# Fitting a Minibinder to a Flavoprotein Surface

The surface this binder covers is a patchwork of helices, a short strand and neighboring loops on a flavoprotein domain-containing protein from Bacillota. The binder, a 63-residue miniprotein, lays its first and second helices across it.

Target sequence: MTEQGKRIQSRIAWGITGAGHFLPSCLDVLLALNQADIFLSKAAREVLLSYDLYEKLQKFQHRIYMDTSAGSPPVTKLYLGEYKLVVIAPVTSNSIAKMVSGISDNLITNLFAHAGKCQIPVILLPCDSKPEINSLTPRGDQVLVHVRKIDLENINRLASWPGVTLATDPEQLKSHLHTFLV

Starting binder: RSELASELTKLLGKEYKKHKLTPRDYSKLFNEMYIEIQQNDDWGIEEVKKLVEKKVKEFLESQ

Predicted complex (target, then binder):
């Protein structure tokens, strides 16, 4: 790759999946960034709407890619060197299960798979990272979630994957981002 | 404890910049140490500092 063709990797690809836990905090981190493209799973759009966060996301000047596209133009951008970092936050246990199984059947799992093929670092913030999690519903009711053992095991399997950094909460995600972007 | 995780991220972030580690090196080191910290309920800040120093030293010697 030539000097010019190699590196204006100045952007972040940020995937959002259909998890409400951590979602408001993840958006605060995301919207503080100047150079992020947003990748939404189908479920993420619905969760953003239910939390009244979708319009907040749309008002910020950034590109949003939806999981309704037939082709994969956003994935092509990875191979063209447009992204220096992929963040997937929040990421559901279902998406993680697909990732560890090598399934790349939607926009977010494709983003993860191709980031690996391009050797672009990935930060993941699982929404179910502890055995018990206190979460807020869209209406603000606090609920206790008992995380399944298999979901915790799948997260641990990702810990050994090259180029994957796990975060356990949005503050740690912010710290990893700070480390990589400076 | 969240204080230990925060200290780990702080210390490793400094080593990352000091030794110009790659993001892959950072990821490996962080993930391994975080798991080890969670497996040792009686650890405090000092144990985390020793762990970071040990793991980074071992990594640099293995290159």
């Amino acid at each position: 790759m030539t000097e010019q063709g190699k590196r204006i990797q100045s952007r972040i690809a940020w995937g959002i999946t259909g998890a409400g836990h951590f979602l408001p905090s993840c958006l605060d981190v995301l919207l503080a960034l100047n150079q992020a493209d947003i990748f939404l799973s189908k479920a993420a759009r619905e969760v953003l709407l239910s939390y009244d966060l979708y319009e907040k996301l749309q008002k910020f000047q950034h590109r949003i890619y939806m999981d309704t596209s037939a082709g994969s133009p956003p994935v092509t951008k990875l191979y063209l060197g447009e992204y220096k970092l992929v963040v997937i936050a929040p990421v559901t246990s279902n998406s993680i299960a697909k990732m560890v199984s090598g399934i790349s059947d939607n926009l977010i799992t494709n983003l993860f798979a191709h980031a690996g093929k391009c050797q672009i670092p990935v930060i993941l913030l699982p929404c179910d990272s502890k055995p018990e999690i206190n979460s807020l519903t869209p209406r603000g009711d606090q609920v206790l979630v008992h995380v399944r053992k298999i979901d915790l095991e799948n997260i641990n399997r990702l810990a050994s994957w090259p180029g994957v950094t796990l975060a356990t909460d949005p503050e740690q995600l912010k710290s990893h981002l700070h480390t990589f972007l400076v | 404890r969240s204080e230990l995780a925060s200290e780990l991220t702080k210390l490793l972030g400094k080593e990352y910049k000091k030794h110009k580690l790659t993001p892959r090196d950072y990821s490996k080191l962080f993930n391994e140490m975080y798991i080890e910290i969670q497996q040792n309920d009686d650890w405090g800040i000092e144990e985390v500092k020793k762990l970071v120093e040990k793991k980074v030293k071992e990594f640099l010697e293995s290159q």

Every structure here, and every verdict on whether a swap strengthens, weakens or preserves binding, is computed rather than measured. Each mutant is made from the best design so far, the current lead, and compared with it. Swaps are always in the binder, and residues numbered above 100 belong to the target.

## 1. Serine 27 to aspartate

Problem: Ser27, on the second helix, rests against the target's Gly163 and Thr165 and hydrogen-bonds to the latter. What happens with a carboxylate here?

Solution: The swap is predicted to be very damaging and is dropped. No reliable bound arrangement emerges, but a larger, charged group may be costly to bury so near the strand.

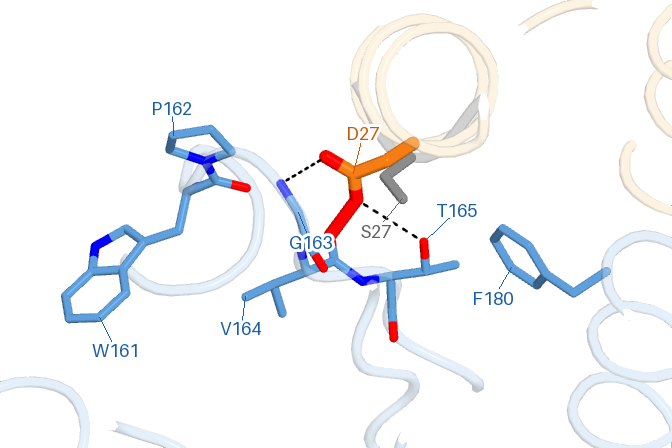
Serine 27 to aspartate near Gly163 and Thr165, with the old side chain gray, the new one orange and target residues blue. These views use one predicted model apiece and draw its polar contacts as dashes; the text counts only contacts that most of the models share.

## 2. Tyrosine 26 to phenylalanine

Problem: Tyr26, on the second helix, lies against Thr165, His176, Thr179 and Phe180, with a hydrogen bond to His176. Does its hydroxyl matter?

Solution: Predicted binding is weaker, so tyrosine stays. Losing the hydrogen bond is a possible cause, though the mutant's placement is too uncertain to tell.

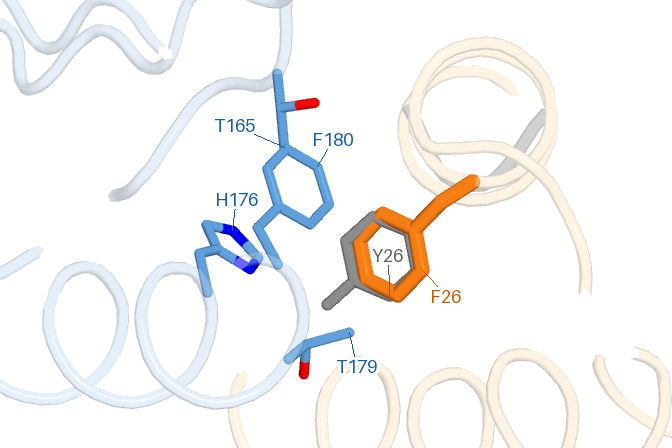
Tyrosine 26 to phenylalanine among Thr165, His176, Thr179 and Phe180.

## 3. Alanine 5 to tyrosine

Problem: Ala5, on the first helix, only grazes Gln172. What does a large aromatic side chain do?

Solution: It is predicted to be tolerated, without gain, and is not kept. Tyr5 meets Thr168 and forms a backbone-mediated hydrogen bond with Gln172. The binder's Tyr34 and Ile35 gain contacts, while Tyr16 loses Phe180 and Lys17 loses Val182, so the changes may cancel.

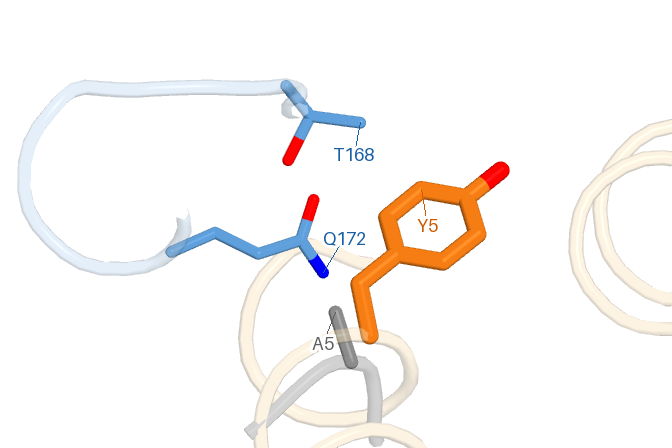
Alanine 5 to tyrosine beside Thr168 and Gln172.

## 4. Tyrosine 16 to tryptophan

Problem: Farther along the first helix, Tyr16 leans on Thr179 and Phe180. How does a bigger ring system fare?

Solution: It comes out behind in the prediction and is set aside. No dependable complex is obtained; perhaps the indole is too bulky for the end of this target helix.

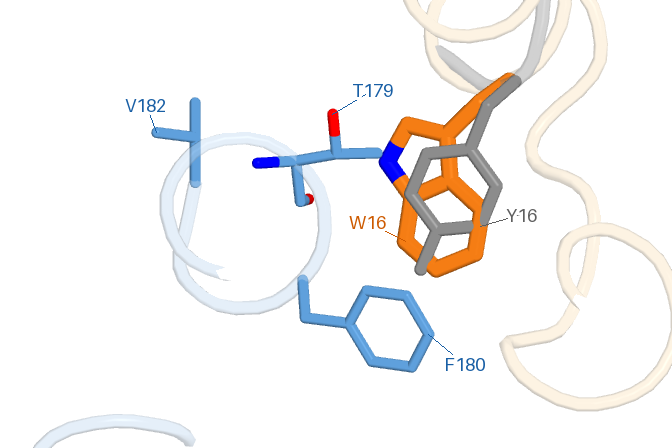
Tyrosine 16 to tryptophan near Thr179, Phe180 and Val182.

## 5. Tyrosine 34 to asparagine

Problem: Tyr34, on the second helix, sits against Thr168 in a target loop. What follows when a small amide replaces the ring?

Solution: Predicted binding is much stronger, and this mutant becomes the current lead. Asn34 only brushes Thr168 and Gln172, while the binder's Thr9 now reaches Gln172. These contacts hardly explain so large a gain, though removing bulk may let the helices settle better.

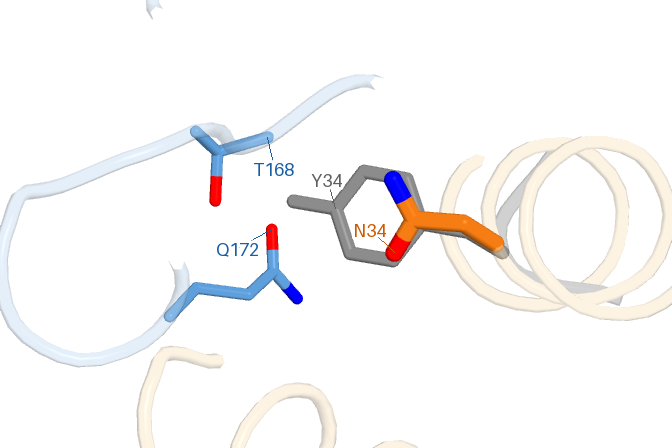
Tyrosine 34 to asparagine beside Thr168 and Gln172.

## 6. Tyrosine 16 to asparagine

Problem: Tyr16 still contacts Thr179 and Phe180. What does the same ring-to-amide swap do here?

Solution: It is predicted to be very harmful, and Tyr16 remains. Asn16 keeps Thr179 but loses Phe180. Elsewhere Ile35 gains Ala159, but Thr9 leaves Gln172 and Tyr26 leaves Thr165. Together with the tryptophan result, this suggests a site suited to a medium-sized ring.

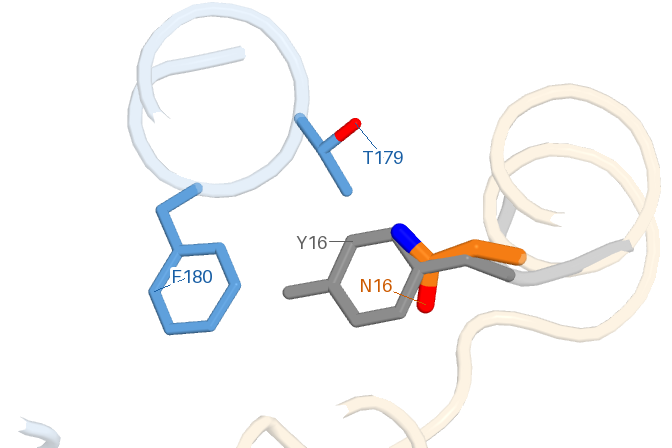
Tyrosine 16 to asparagine next to Thr179 and Phe180.

## 7. Arginine 24 to glutamine

Problem: Arg24, early in the second helix, lies against the loop residue Pro162. How does a shorter, neutral side chain compare?

Solution: The mutant falls behind in the prediction and is discarded. Gln24 loses the proline and merely skims Gln119 and Gly163. Arginine's reach probably matters, and its charge may too.

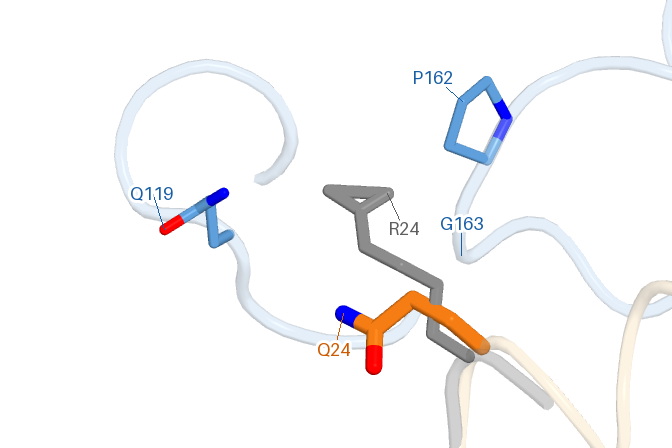
Arginine 24 to glutamine near Gln119, Pro162 and Gly163.

## 8. Serine 6 to asparagine

Problem: Ser6, on the first helix, has no lasting contact with the target. Will a longer polar group make a difference?

Solution: Predicted binding is weaker, so serine stays. Asn6 lightly touches Gln172 and Arg24 picks up Gln119, neither of which explains the loss.

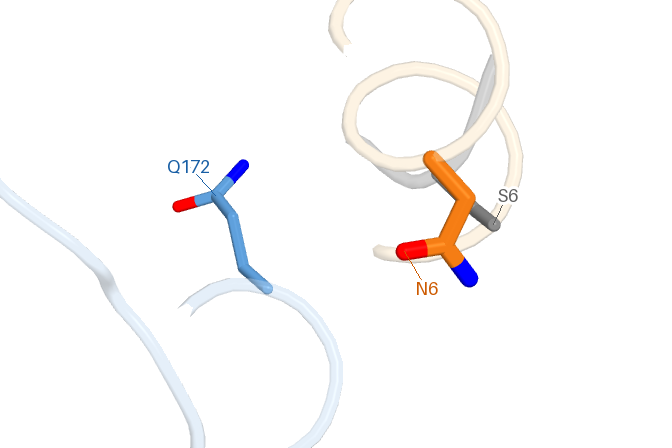
Serine 6 to asparagine near Gln172.

## 9. Alanine 5 to leucine

Problem: Ala5 still makes only glancing contact with Gln172. What about a branched hydrophobic side chain?

Solution: The swap is predicted to be damaging and is not kept. Leu5 rests on Gln172, but Thr9 loses its own contact there. Leucine may simply displace a polar neighbor better suited to the glutamine.

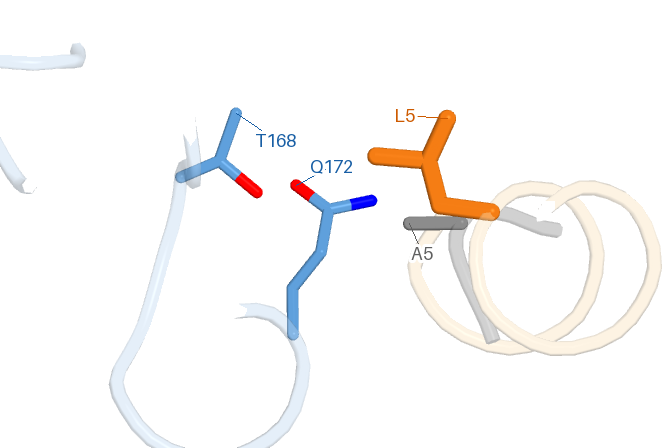
Alanine 5 to leucine beside Thr168 and Gln172.

## 10. Phenylalanine 30 to serine

Problem: Phe30, on the second helix, covers Gln172 and His176 on a target helix. What comes of trading its ring for a small hydroxyl-bearing side chain?

Solution: This is predicted to be advantageous, and Ser30 joins Asn34 in the current lead. The serine scarcely touches Thr165 and His176, while Tyr26 loses Thr165 and Ser27 loses Gly163. However, Asn31 now nestles against Leu166, and Asn34 hydrogen-bonds to Gln172 and the Leu166 backbone. The ring may have kept these asparagines from closing in.

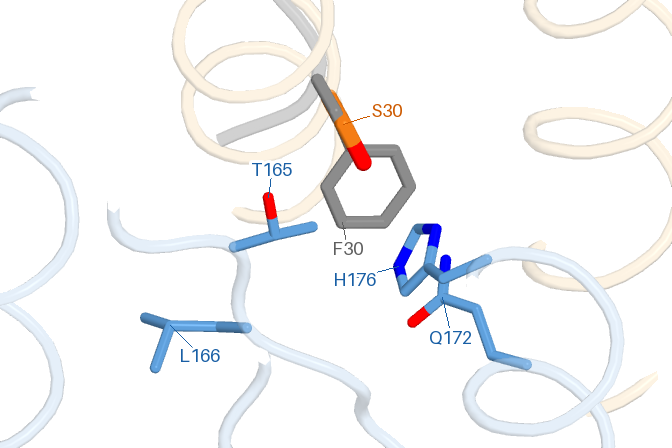
Phenylalanine 30 to serine among Thr165, Leu166, Gln172 and His176.

## 11. Asparagine 31 to isoleucine

Problem: Asn31, on the second helix, contacts Ala159 and Leu166 and hydrogen-bonds to the backbone of Ala159, Val164 and Leu166. How does a nonpolar residue of similar size do among them?

Solution: Predicted binding is far weaker, with no trustworthy placement, and Asn31 stays. Isoleucine's side chain cannot hydrogen-bond, so it would likely leave those backbone groups without a partner.

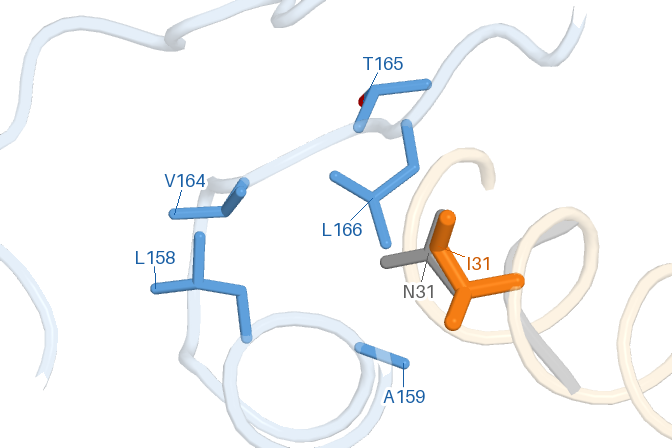
Asparagine 31 to isoleucine, overlaid on the earlier design's pose, near Ala159, Val164 and Leu166.

## 12. Alanine 5 to tyrosine

Problem: With Ser30 and Asn34 in place, Ala5 grazes Thr168, Asp169 and Gln172. What does tyrosine do in this setting?

Solution: It comes out ahead in the prediction and enters the current lead. Tyr5 again lies on Thr168 and makes the backbone-mediated bond with Gln172, now with no contacts lost elsewhere. The smaller residues at 30 and 34 may let the binder accommodate the ring without shifting.

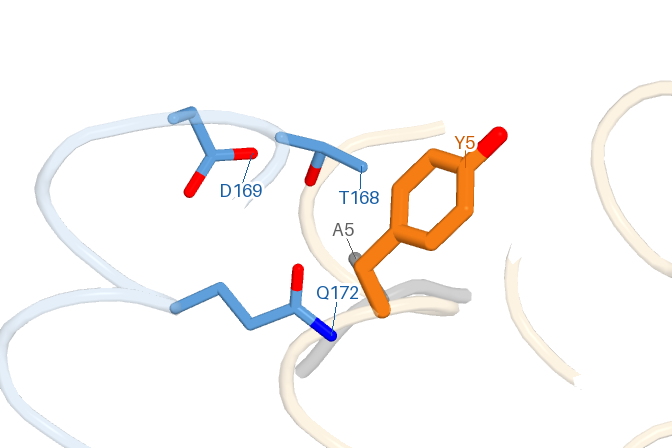
Alanine 5 to tyrosine near Thr168, Asp169 and Gln172.

## 13. Serine 27 to aspartate

Problem: Ser27 now touches and hydrogen-bonds to Thr165 alone. How does the remodelled interface take to aspartate?

Solution: The swap is predicted to be harmful and is dropped. Asp27 presses on Gly163, Val164 and Thr165 and bonds to the Gly163 and Val164 backbone, but loses the bond to Thr165. The new contacts probably fail to repay that loss and the cost of stripping water from a charge.

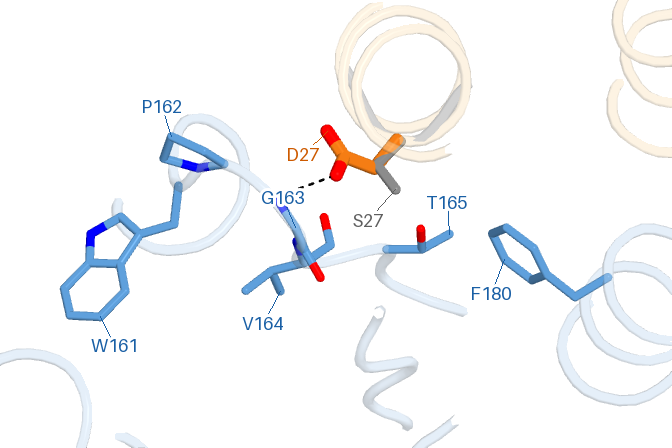
Serine 27 to aspartate beside Gly163, Val164 and Thr165.

## 14. Tyrosine 5 to glutamine

Problem: Tyr5 rests on Thr168 and has its backbone-mediated bond with Gln172. What if a flexible amide takes its place?

Solution: Predicted binding is weaker, and Tyr5 is retained. Gln5 touches and hydrogen-bonds to Thr168, but the Gln172 bond disappears. Given leucine's result too, tyrosine's flat ring may matter more than size or polarity alone.

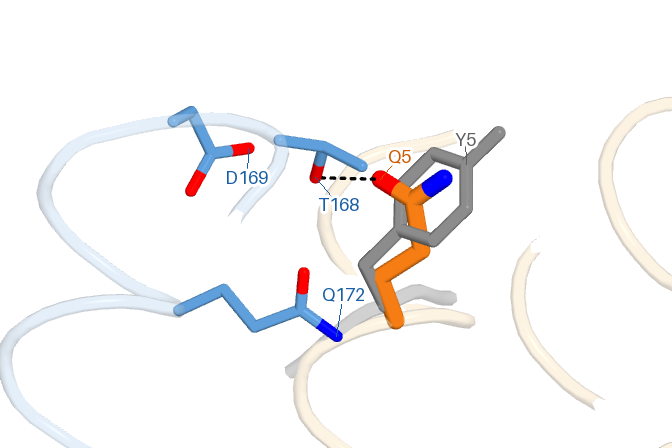
Tyrosine 5 to glutamine near Thr168, Asp169 and Gln172.

## 15. Tyrosine 26 to phenylalanine

Problem: In the current lead, Tyr26 contacts His176, Thr179 and Phe180 and still hydrogen-bonds to His176. What does removing the hydroxyl do now?

Solution: It is predicted to be harmless, but brings no advantage, so Tyr26 stays. Phe26 keeps the ring contacts and adds Thr165, while Thr9 takes up a hydrogen bond to His176. Such compensation may have been unavailable in the starting design.

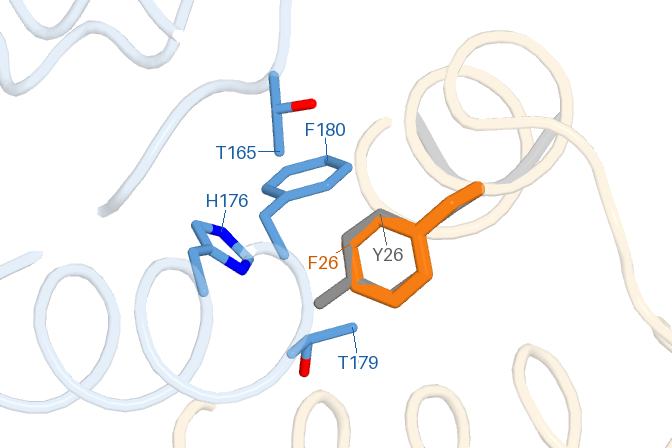
Tyrosine 26 to phenylalanine beside Thr165, His176, Thr179 and Phe180.

## 16. Serine 27 to asparagine

Problem: Ser27 keeps its contact and hydrogen bond with Thr165. How does aspartate's shape fare without the charge?

Solution: The mutant comes out behind in the prediction, and serine remains. Asn27 contacts Gly163, Val164 and Thr165 and bonds to the backbone of Trp161, Gly163 and Val164, yet also forfeits the Thr165 bond. Charge is therefore unlikely to be the whole story: small size and that particular bond seem to count.

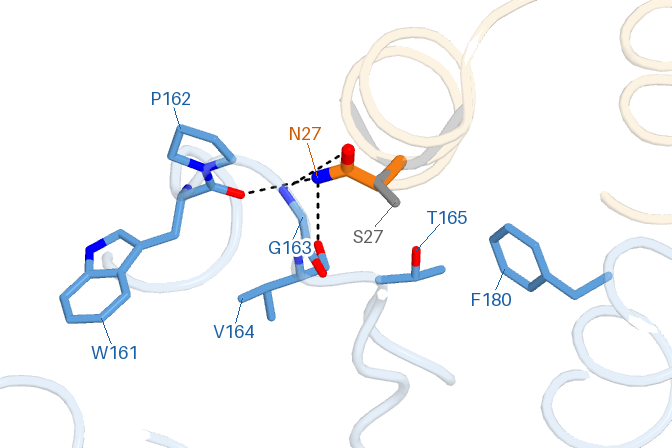
Serine 27 to asparagine near Trp161, Gly163, Val164 and Thr165.

## 17. Asparagine 31 to phenylalanine

Problem: Asn31 still sits against Ala159 and Leu166, bonded to their backbone and that of Val164. What does an aromatic ring offer here?

Solution: It is predicted to be severely damaging and is rejected. Phe31 lies on Ala159 and Ser160 without the backbone bonds. Asn34 also loses its bond to Leu166, and Tyr5 parts from Thr168. As with isoleucine, nonpolar surface apparently cannot replace the amide's hydrogen bonds.

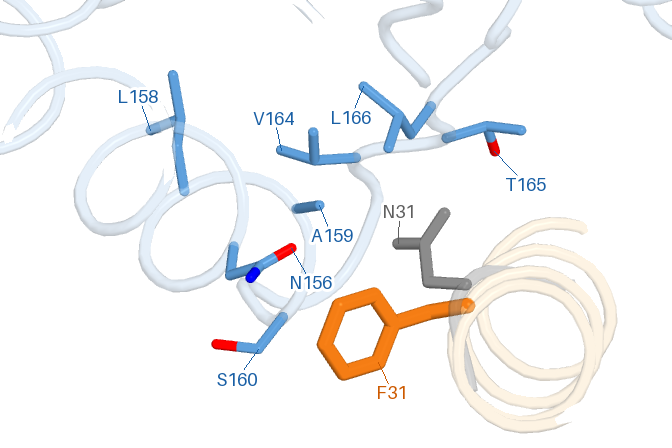
Asparagine 31 to phenylalanine near Ala159, Ser160, Val164 and Leu166.

## What the target wants

The best design combines tyrosine 34 to asparagine, phenylalanine 30 to serine and alanine 5 to tyrosine. Its interface is confidently modelled, and it comes out far ahead of the start in the prediction.

Final binder: RSELYSELTKLLGKEYKKHKLTPRDYSKLSNEMNIEIQQNDDWGIEEVKKLVEKKVKEFLESQ

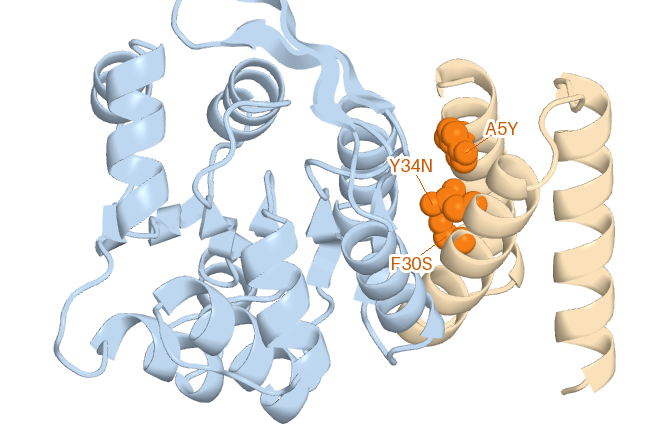
The final complex, with the target pale blue, the binder pale orange and the side chains that differ from the start as orange spheres.

Along the target's strand, the predictions favor compact polar side chains: Asn31 bonding to the backbone of Ala159, Val164 and Leu166, Ser27 to Thr165, and Asn34 to Gln172 and the Leu166 backbone. A small residue at 30 appears to give the asparagines room. Around this center they favor larger residues: Tyr5 on Thr168, Tyr16 on Thr179, Arg24 on Pro162, and a ring at 26 against His176, Thr179 and Phe180.

They disfavor hydrophobic replacements at 31, aspartate or asparagine at 27, the original rings at 30 and 34, and a much larger or smaller residue at 16. Extra contacts alone do not ensure stronger predicted binding, and, as positions 5 and 26 show, a swap can deserve another test once its neighbors have changed.